# A minibinder against a VapC45 PIN-like domain

The starting design was an 89-residue helical minibinder that laid its first and third helices against a VapC45 PIN-like domain-containing protein from Gammaproteobacteria.

Target sequence: MRLFIDANLPPALAFALDKLTQPEGHSVSHLTQRFSRSTPDHEWISALATEGEWIVITQDRFKKNDLEKKVFRESGLTAFFLMKGWSSLTYWEKSWKLVRWWPAVIDQAERVQPGASFEIPVNFSGNGKFRQYNY

Starting design: GEEEEKLLKEYEKSMNIADKFFDKNGIKYDEMVKKGYSFEEIFKYLKGKFDKVVKKKMSNKAHKKKFKKRFKIFMKELKEDYEEAKAEQ

Backbone model:
């Protein structure tokens, strides 16, 4: 699988997750490896949708306007959205918590059909259960 | 040892309380913004809920201090989010 982390999360975290994930046959890319930070969301969403088979990890729910939300919904991409509570965390807290969640993210992404989206809560329940996100 | 294990369990319990608070109230924040509440109204509401959880569900002084630090970070990030959303309207 190919996982994509948007600009709201640090590139260094994406690179670390890429190294941690490679032994399982998957890769992790950060938005800044392919796009400028100023690239409009609809542009990189459309590019990934055209390529297909991307799993997006993002803190941004595209709430700024309904167009970008609609573009993502119609893209057929699978996404894991970090719930707003992640905003309570420092850099290192986000880092280790996302690493803790990562095996569950990979397992869920392997099981789902394209176009399903999920929320990643701050609270890790121990079973890694995700709430499905509905646009 | 046994004492270290007990301290770790208490810490995990307190952090789970904090994590659940922020998950629930991140959703509540989004709901209140959508309903047109001012940030001052949102802060007062969330601060009231925060104070209640600290008083009733945490006893360890160091855990309360950490939870309060996270609350300050949370509200700062929410304020920036709120101002950004208003600028885009």

Helix 1 met the target's P121–N123 loop and formed salt bridges with target K97 and K84. Helix 3 lay along target K84, S87 and S88 and reached target E93. Every structure and effect described here came from computational prediction, and none was measured. Each round altered the incumbent, the best design up to that point.

## Along the two contact helices

Round 1 made D19A and F22L. Binder D19 had paired with target K97 and rested against V122 and N123, while binder F22 lay over target G85 and S88. The variant was predicted to be a far weaker binder. It could not be placed reliably, perhaps because a charge pair and an aromatic surface vanished together.

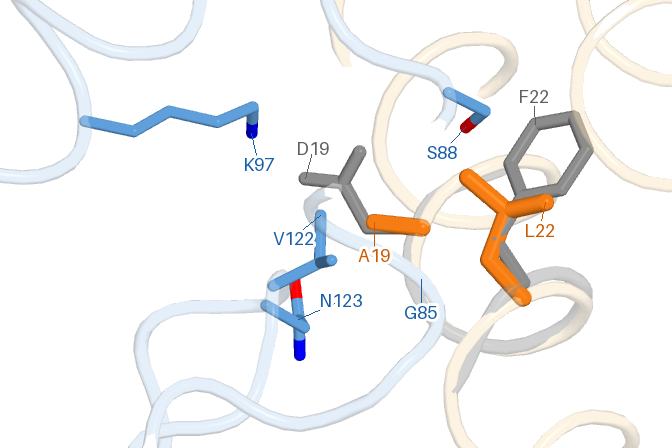
D19A and F22L near target G85, S88, K97, V122 and N123, with old side chains gray, new ones orange and target residues blue. Each close-up shows one of several predicted models, with close polar atoms joined by dashes; a bond that most other predictions lack is treated as absent in the text.

Round 2 made I73K and E77A, at residues that had touched target S88 and S87, respectively. The pair was predicted to bind better and became the incumbent. K73 reached target L89 as well as S88, while A77 only grazed S87. Lysine's long, flexible chain may have suited this partly polar surface, though neither change was tested alone.

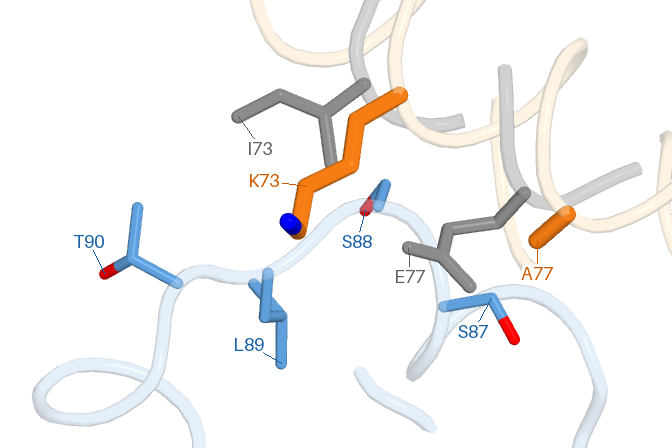
I73K and E77A beside target S87, S88, L89 and T90.

Round 3 combined D23G and E84F. Binder D23 had hydrogen-bonded to the backbone of target V122 and N123, whereas binder E84 only brushed target K64. The modelled complex appeared far less stable and had no dependable pose. Glycine cannot supply those side-chain hydrogen bonds and tends to loosen helices, making it the likelier cause.

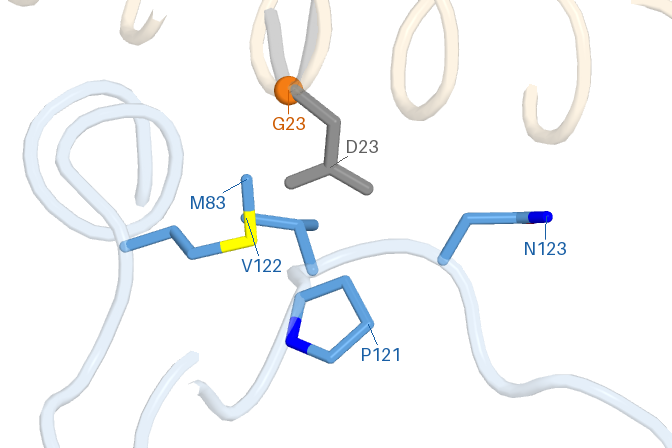
D23G near target M83 and P121–N123, with the variant laid onto the earlier pose.

## The charge pairs

Round 4 introduced K66R and A85V. Binder K66 had paired with target E93, and A85 had skimmed target K64. Predicted binding was essentially untouched, and the incumbent stayed. R66 kept the salt bridge and V85 found no steady partner, suggesting that either positive side chain could serve at 66.

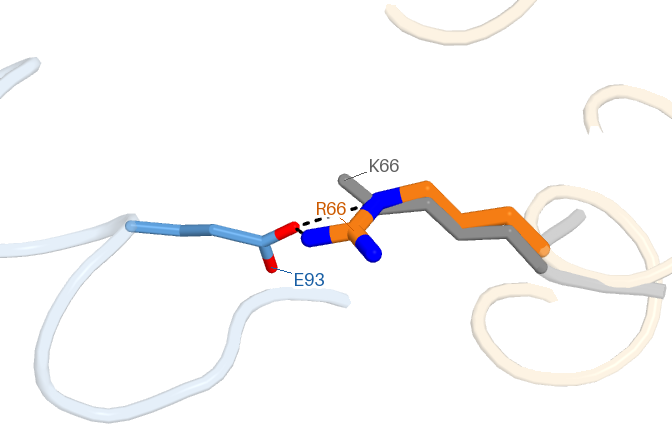
K66R opposite target E93.

Round 5 made D19L, D30L and K66E, at the binder's partners for target K97, K84 and E93. The set fell far short of the incumbent in predicted binding. No trustworthy pose emerged, plausibly because two charges were erased and the third was reversed opposite an acid.

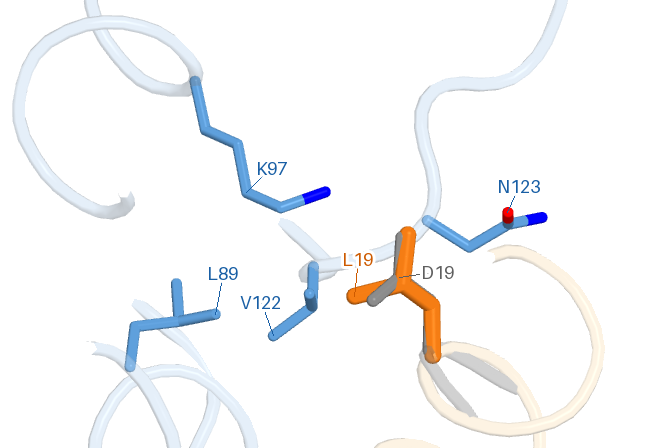
D19L near target L89, K97, V122 and N123, with the variant laid onto the earlier pose.

## Around target M83 to S88

Round 6 paired D30L with F74Y. Binder D30 had bridged to target K84, and F74 had covered target K84, G85 and S88. The variant was computed to be much the weaker binder. L30 lost the bridge and Y74 shifted from target K84 toward S87, although binder D81 picked up K84. Either the missing charge or the added hydroxyl could have been responsible.

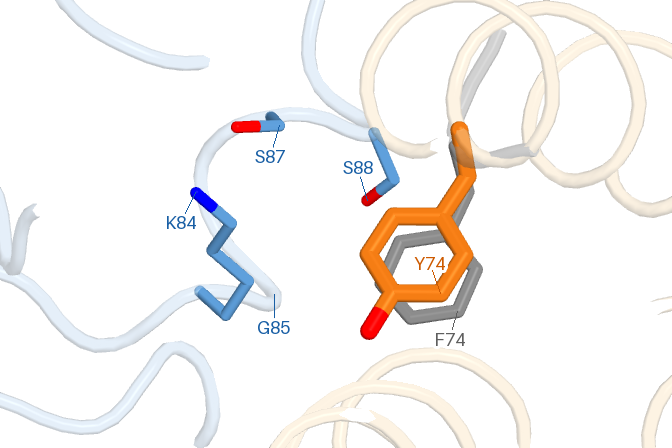
F74Y against target K84, G85, S87 and S88.

Round 7 tried I27M and A85N, where the old residues had rested on target M83 and grazed target K64, respectively. It was predicted to bind about equally well and was not kept. M27 had no steady contact and N85 only brushed target K63 and K64, so the contact between binder I27 and target M83 seemed dispensable.

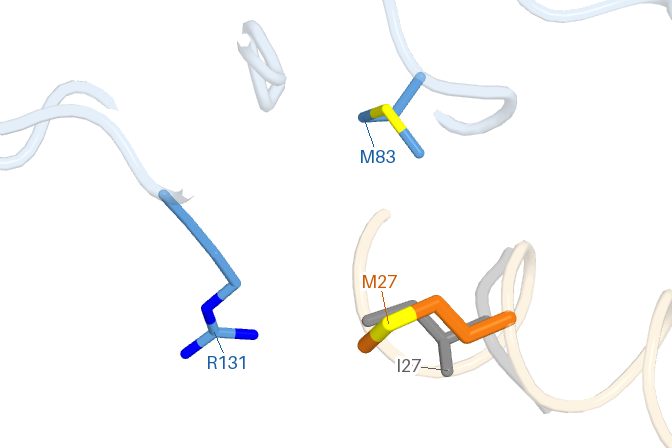
I27M near target M83 and R131.

## Beside target K97 and N123

Round 8 made D19L and K20Q. Both old residues had touched target N123, and D19 also held target K97. The predicted complex appeared much less stable. The new side chains made only glancing contacts, and binder K66 and R70 lost their bonds to target E93 and S88, though R70 took over E93. Losing the charge at 19 may have unsettled the neighboring helix.

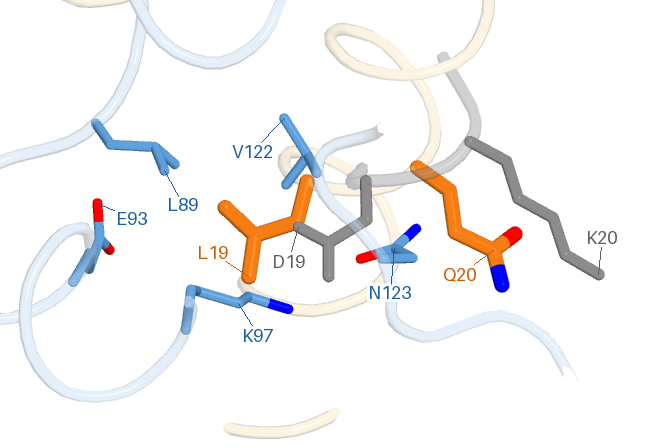
D19L and K20Q near target L89, E93, K97, V122 and N123.

Round 9 made D19N and F22W, again altering the partner of target K97 and the ring over target G85 and S88. Binding would probably be compromised, the prediction indicated. The binder adopted a different pose in which neither new residue held the target. Asparagine keeps aspartate's shape without its charge, but tryptophan's bulk could equally have caused the move.

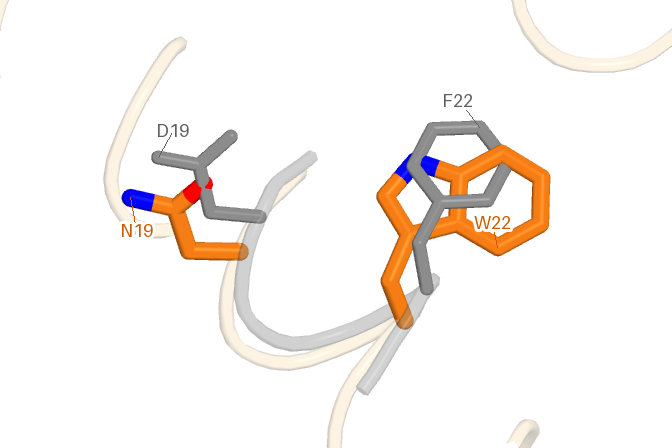
D19N and F22W, with the old binder laid onto the new pose and no target residue close enough to draw.

## Toward target R61, K63 and K64

Round 10 brought G26E, A85T and E88S. Binder G26 had scarcely met target K84, while A85 grazed target K64 and E88 lay against it. The set outperformed the incumbent in predicted binding and replaced it. E26 formed a salt bridge with target R61, lay against M83 and K84, and hydrogen-bonded to the K84 backbone, despite the like charge of target E119 nearby. T85 hydrogen-bonded to target K63, while S88 made only faint contacts. The new polar bonds probably helped, but the credit could not be divided.

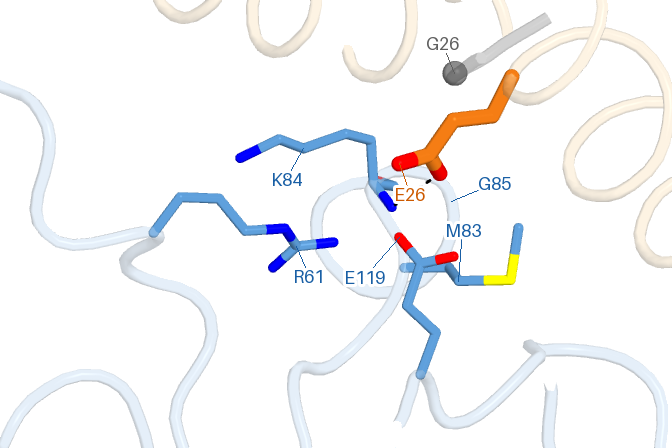
G26E among target R61, M83, K84, G85 and E119.

Round 11 made E26M, D81G and E84N. These binder acids had bridged to target R61, bridged to target K63 and leaned on target K64, respectively. The variant was predicted to be far weaker. Its placement was uncertain, consistent with stripping negative charge from opposite a basic patch.

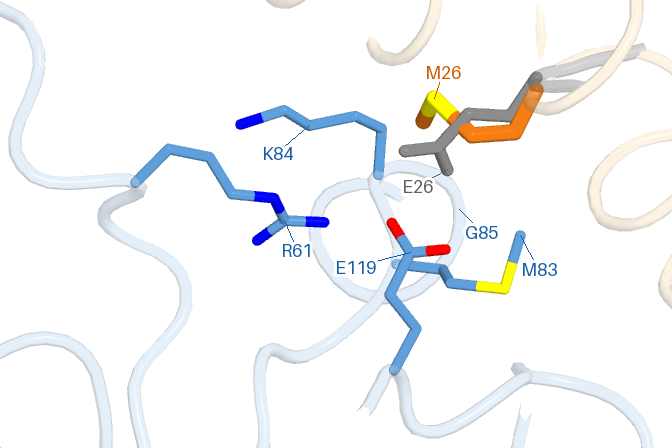
E26M near target R61, M83, K84, G85 and E119, with the variant laid onto the earlier pose.

## Across the middle of the interface

Round 12 combined D19S, K73I and L78W, at residues that had engaged target K97, S88 and K84, respectively. It was predicted to bind far worse and gave no reliable pose. Isoleucine at 73 had been tolerated in the starting design, so the lost charge at 19 or crowding at 78 seemed more suspect.

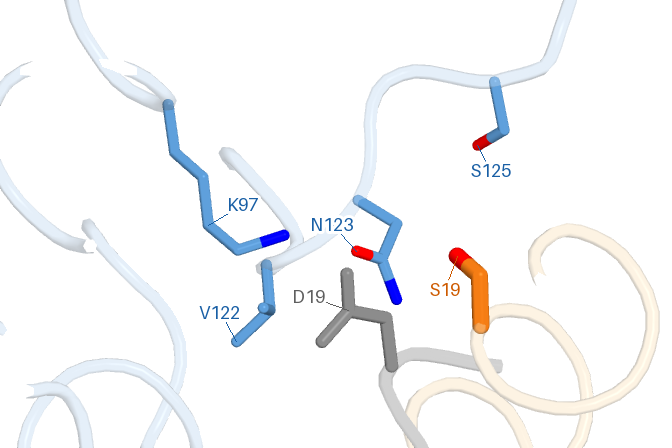
D19S near target K97, V122, N123 and S125.

Round 13 made D23G and F74K. Binder D23 had gripped the backbone of target V122 and N123, and F74 had covered target K84 and G85. The computed complex appeared far less stable, with no convincing arrangement. Besides removing the backbone bonds, the changes may have set a binder lysine against a target lysine.

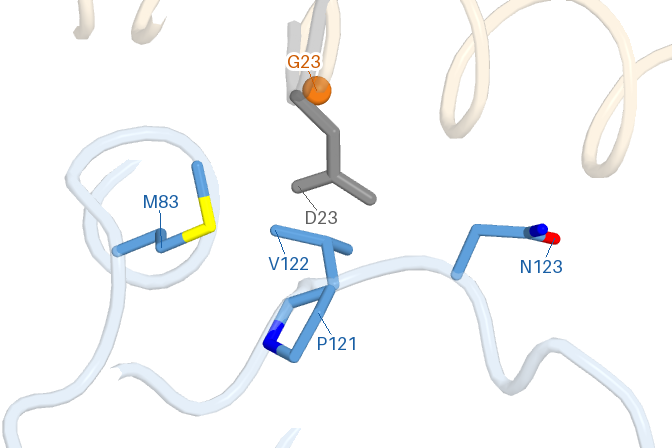
D23G near target M83 and P121–N123, with the variant laid onto the earlier pose.

## The polar flanks

Round 14 tried E26V and E84D. Binder E26 had bonded to target R61 and the K84 backbone, and binder E84 had lain against target K64. Predicted binding was severely compromised. V26 only rested on target K84, and the shorter D84 just reached target K63. Binder D30 regained its bridge to K84, which apparently could not make up for the lost contacts.

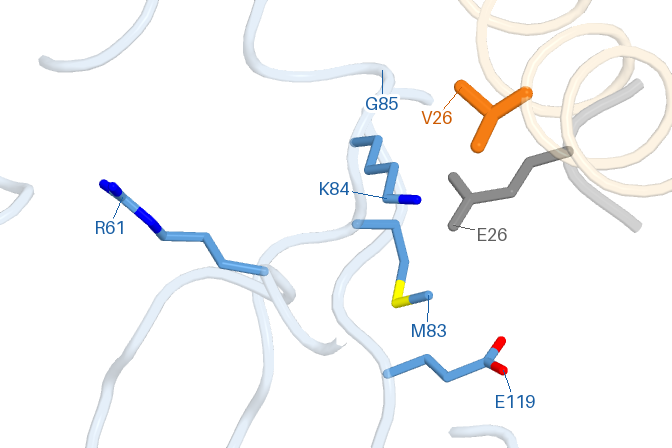
E26V near target R61, M83, K84, G85 and E119.

Round 15 made I27D and R70Q. Binder I27 now rested on target R131, and R70 hydrogen-bonded to target S88. The pair badly underperformed the incumbent in predicted binding. D27 gained a salt bridge with R131, while Q70 touched S88 without bonding. The lost hydrogen bond, or another acid beside binder D23, E26 and D30, may have outweighed the gain.

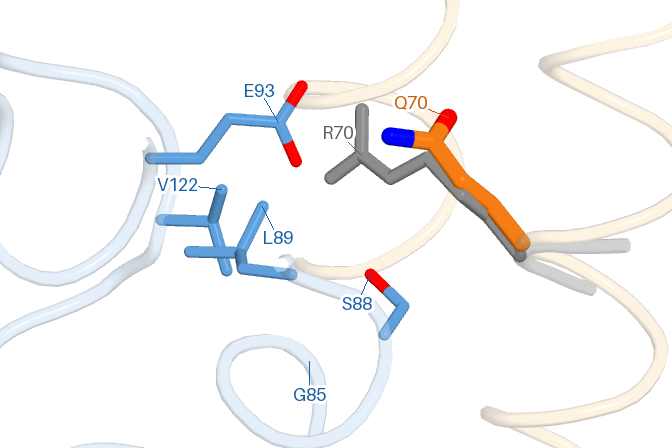
R70Q near target G85, S88, L89, E93 and V122.

Round 16 made K57Y and K66N. Binder K57, on helix 2, had no steady target contact, while K66 paired with target E93. The variant was predicted to be a much weaker binder. Y57 stayed unengaged and N66 hardly reached E93, pointing to the lost salt bridge, although an effect of Y57 on the fold remained possible.

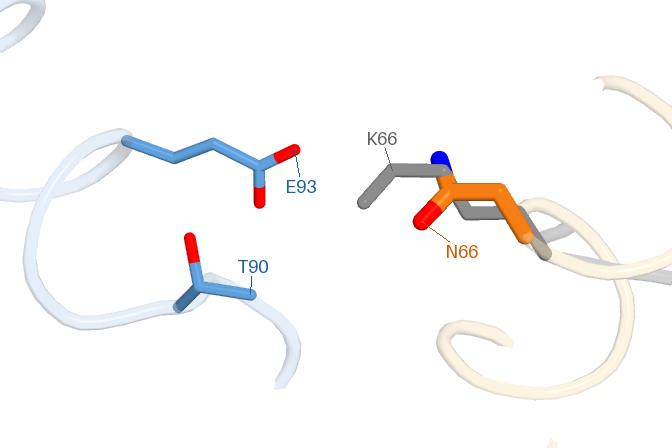
K66N near target T90 and E93.

## What the target asked of a binder

The best design came from round 10 and carried G26E, I73K, E77A, A85T and E88S. It was predicted to bind far better than the start, with a confidently modelled interface.

Final design: GEEEEKLLKEYEKSMNIADKFFDKNEIKYDEMVKKGYSFEEIFKYLKGKFDKVVKKKMSNKAHKKKFKKRFKKFMKALKEDYEETKASQ

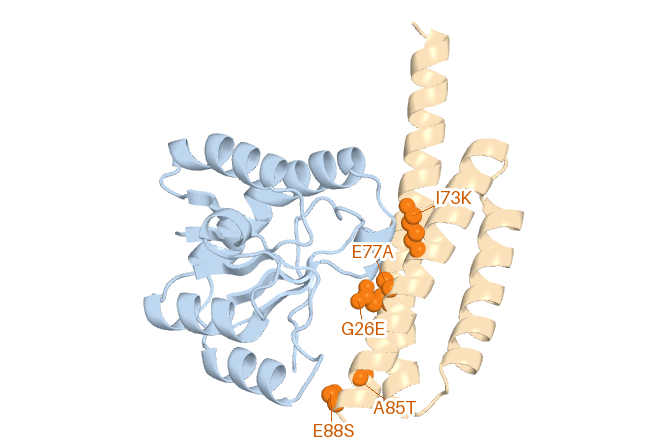
The final complex, with the target pale blue, the binder pale orange and side chains that differ from the start as orange spheres.

Because changes always came in groups, the preferences at single positions remained inferences. On helix 1, the predictions favored aspartate at 19 for target K97, aspartate at 23 for the target's V122–N123 backbone, and glutamate at 26 for target R61 and the K84 backbone. On helix 3, they favored lysine or arginine at 66 for target E93, arginine at 70 for target S88, and D81 and T85 facing target K63. Binder F22, F74 and L78 supplied nonpolar cover over target K84 and G85, with lysine at 73 and a small residue at 77 alongside.

The predictions argued against neutralizing the charged anchors, placing glycine at 23, or resizing the nonpolar residues at 22, 74 and 78. Positions 27 and 85 allowed some variety, but a new salt bridge alone did not guarantee better predicted binding.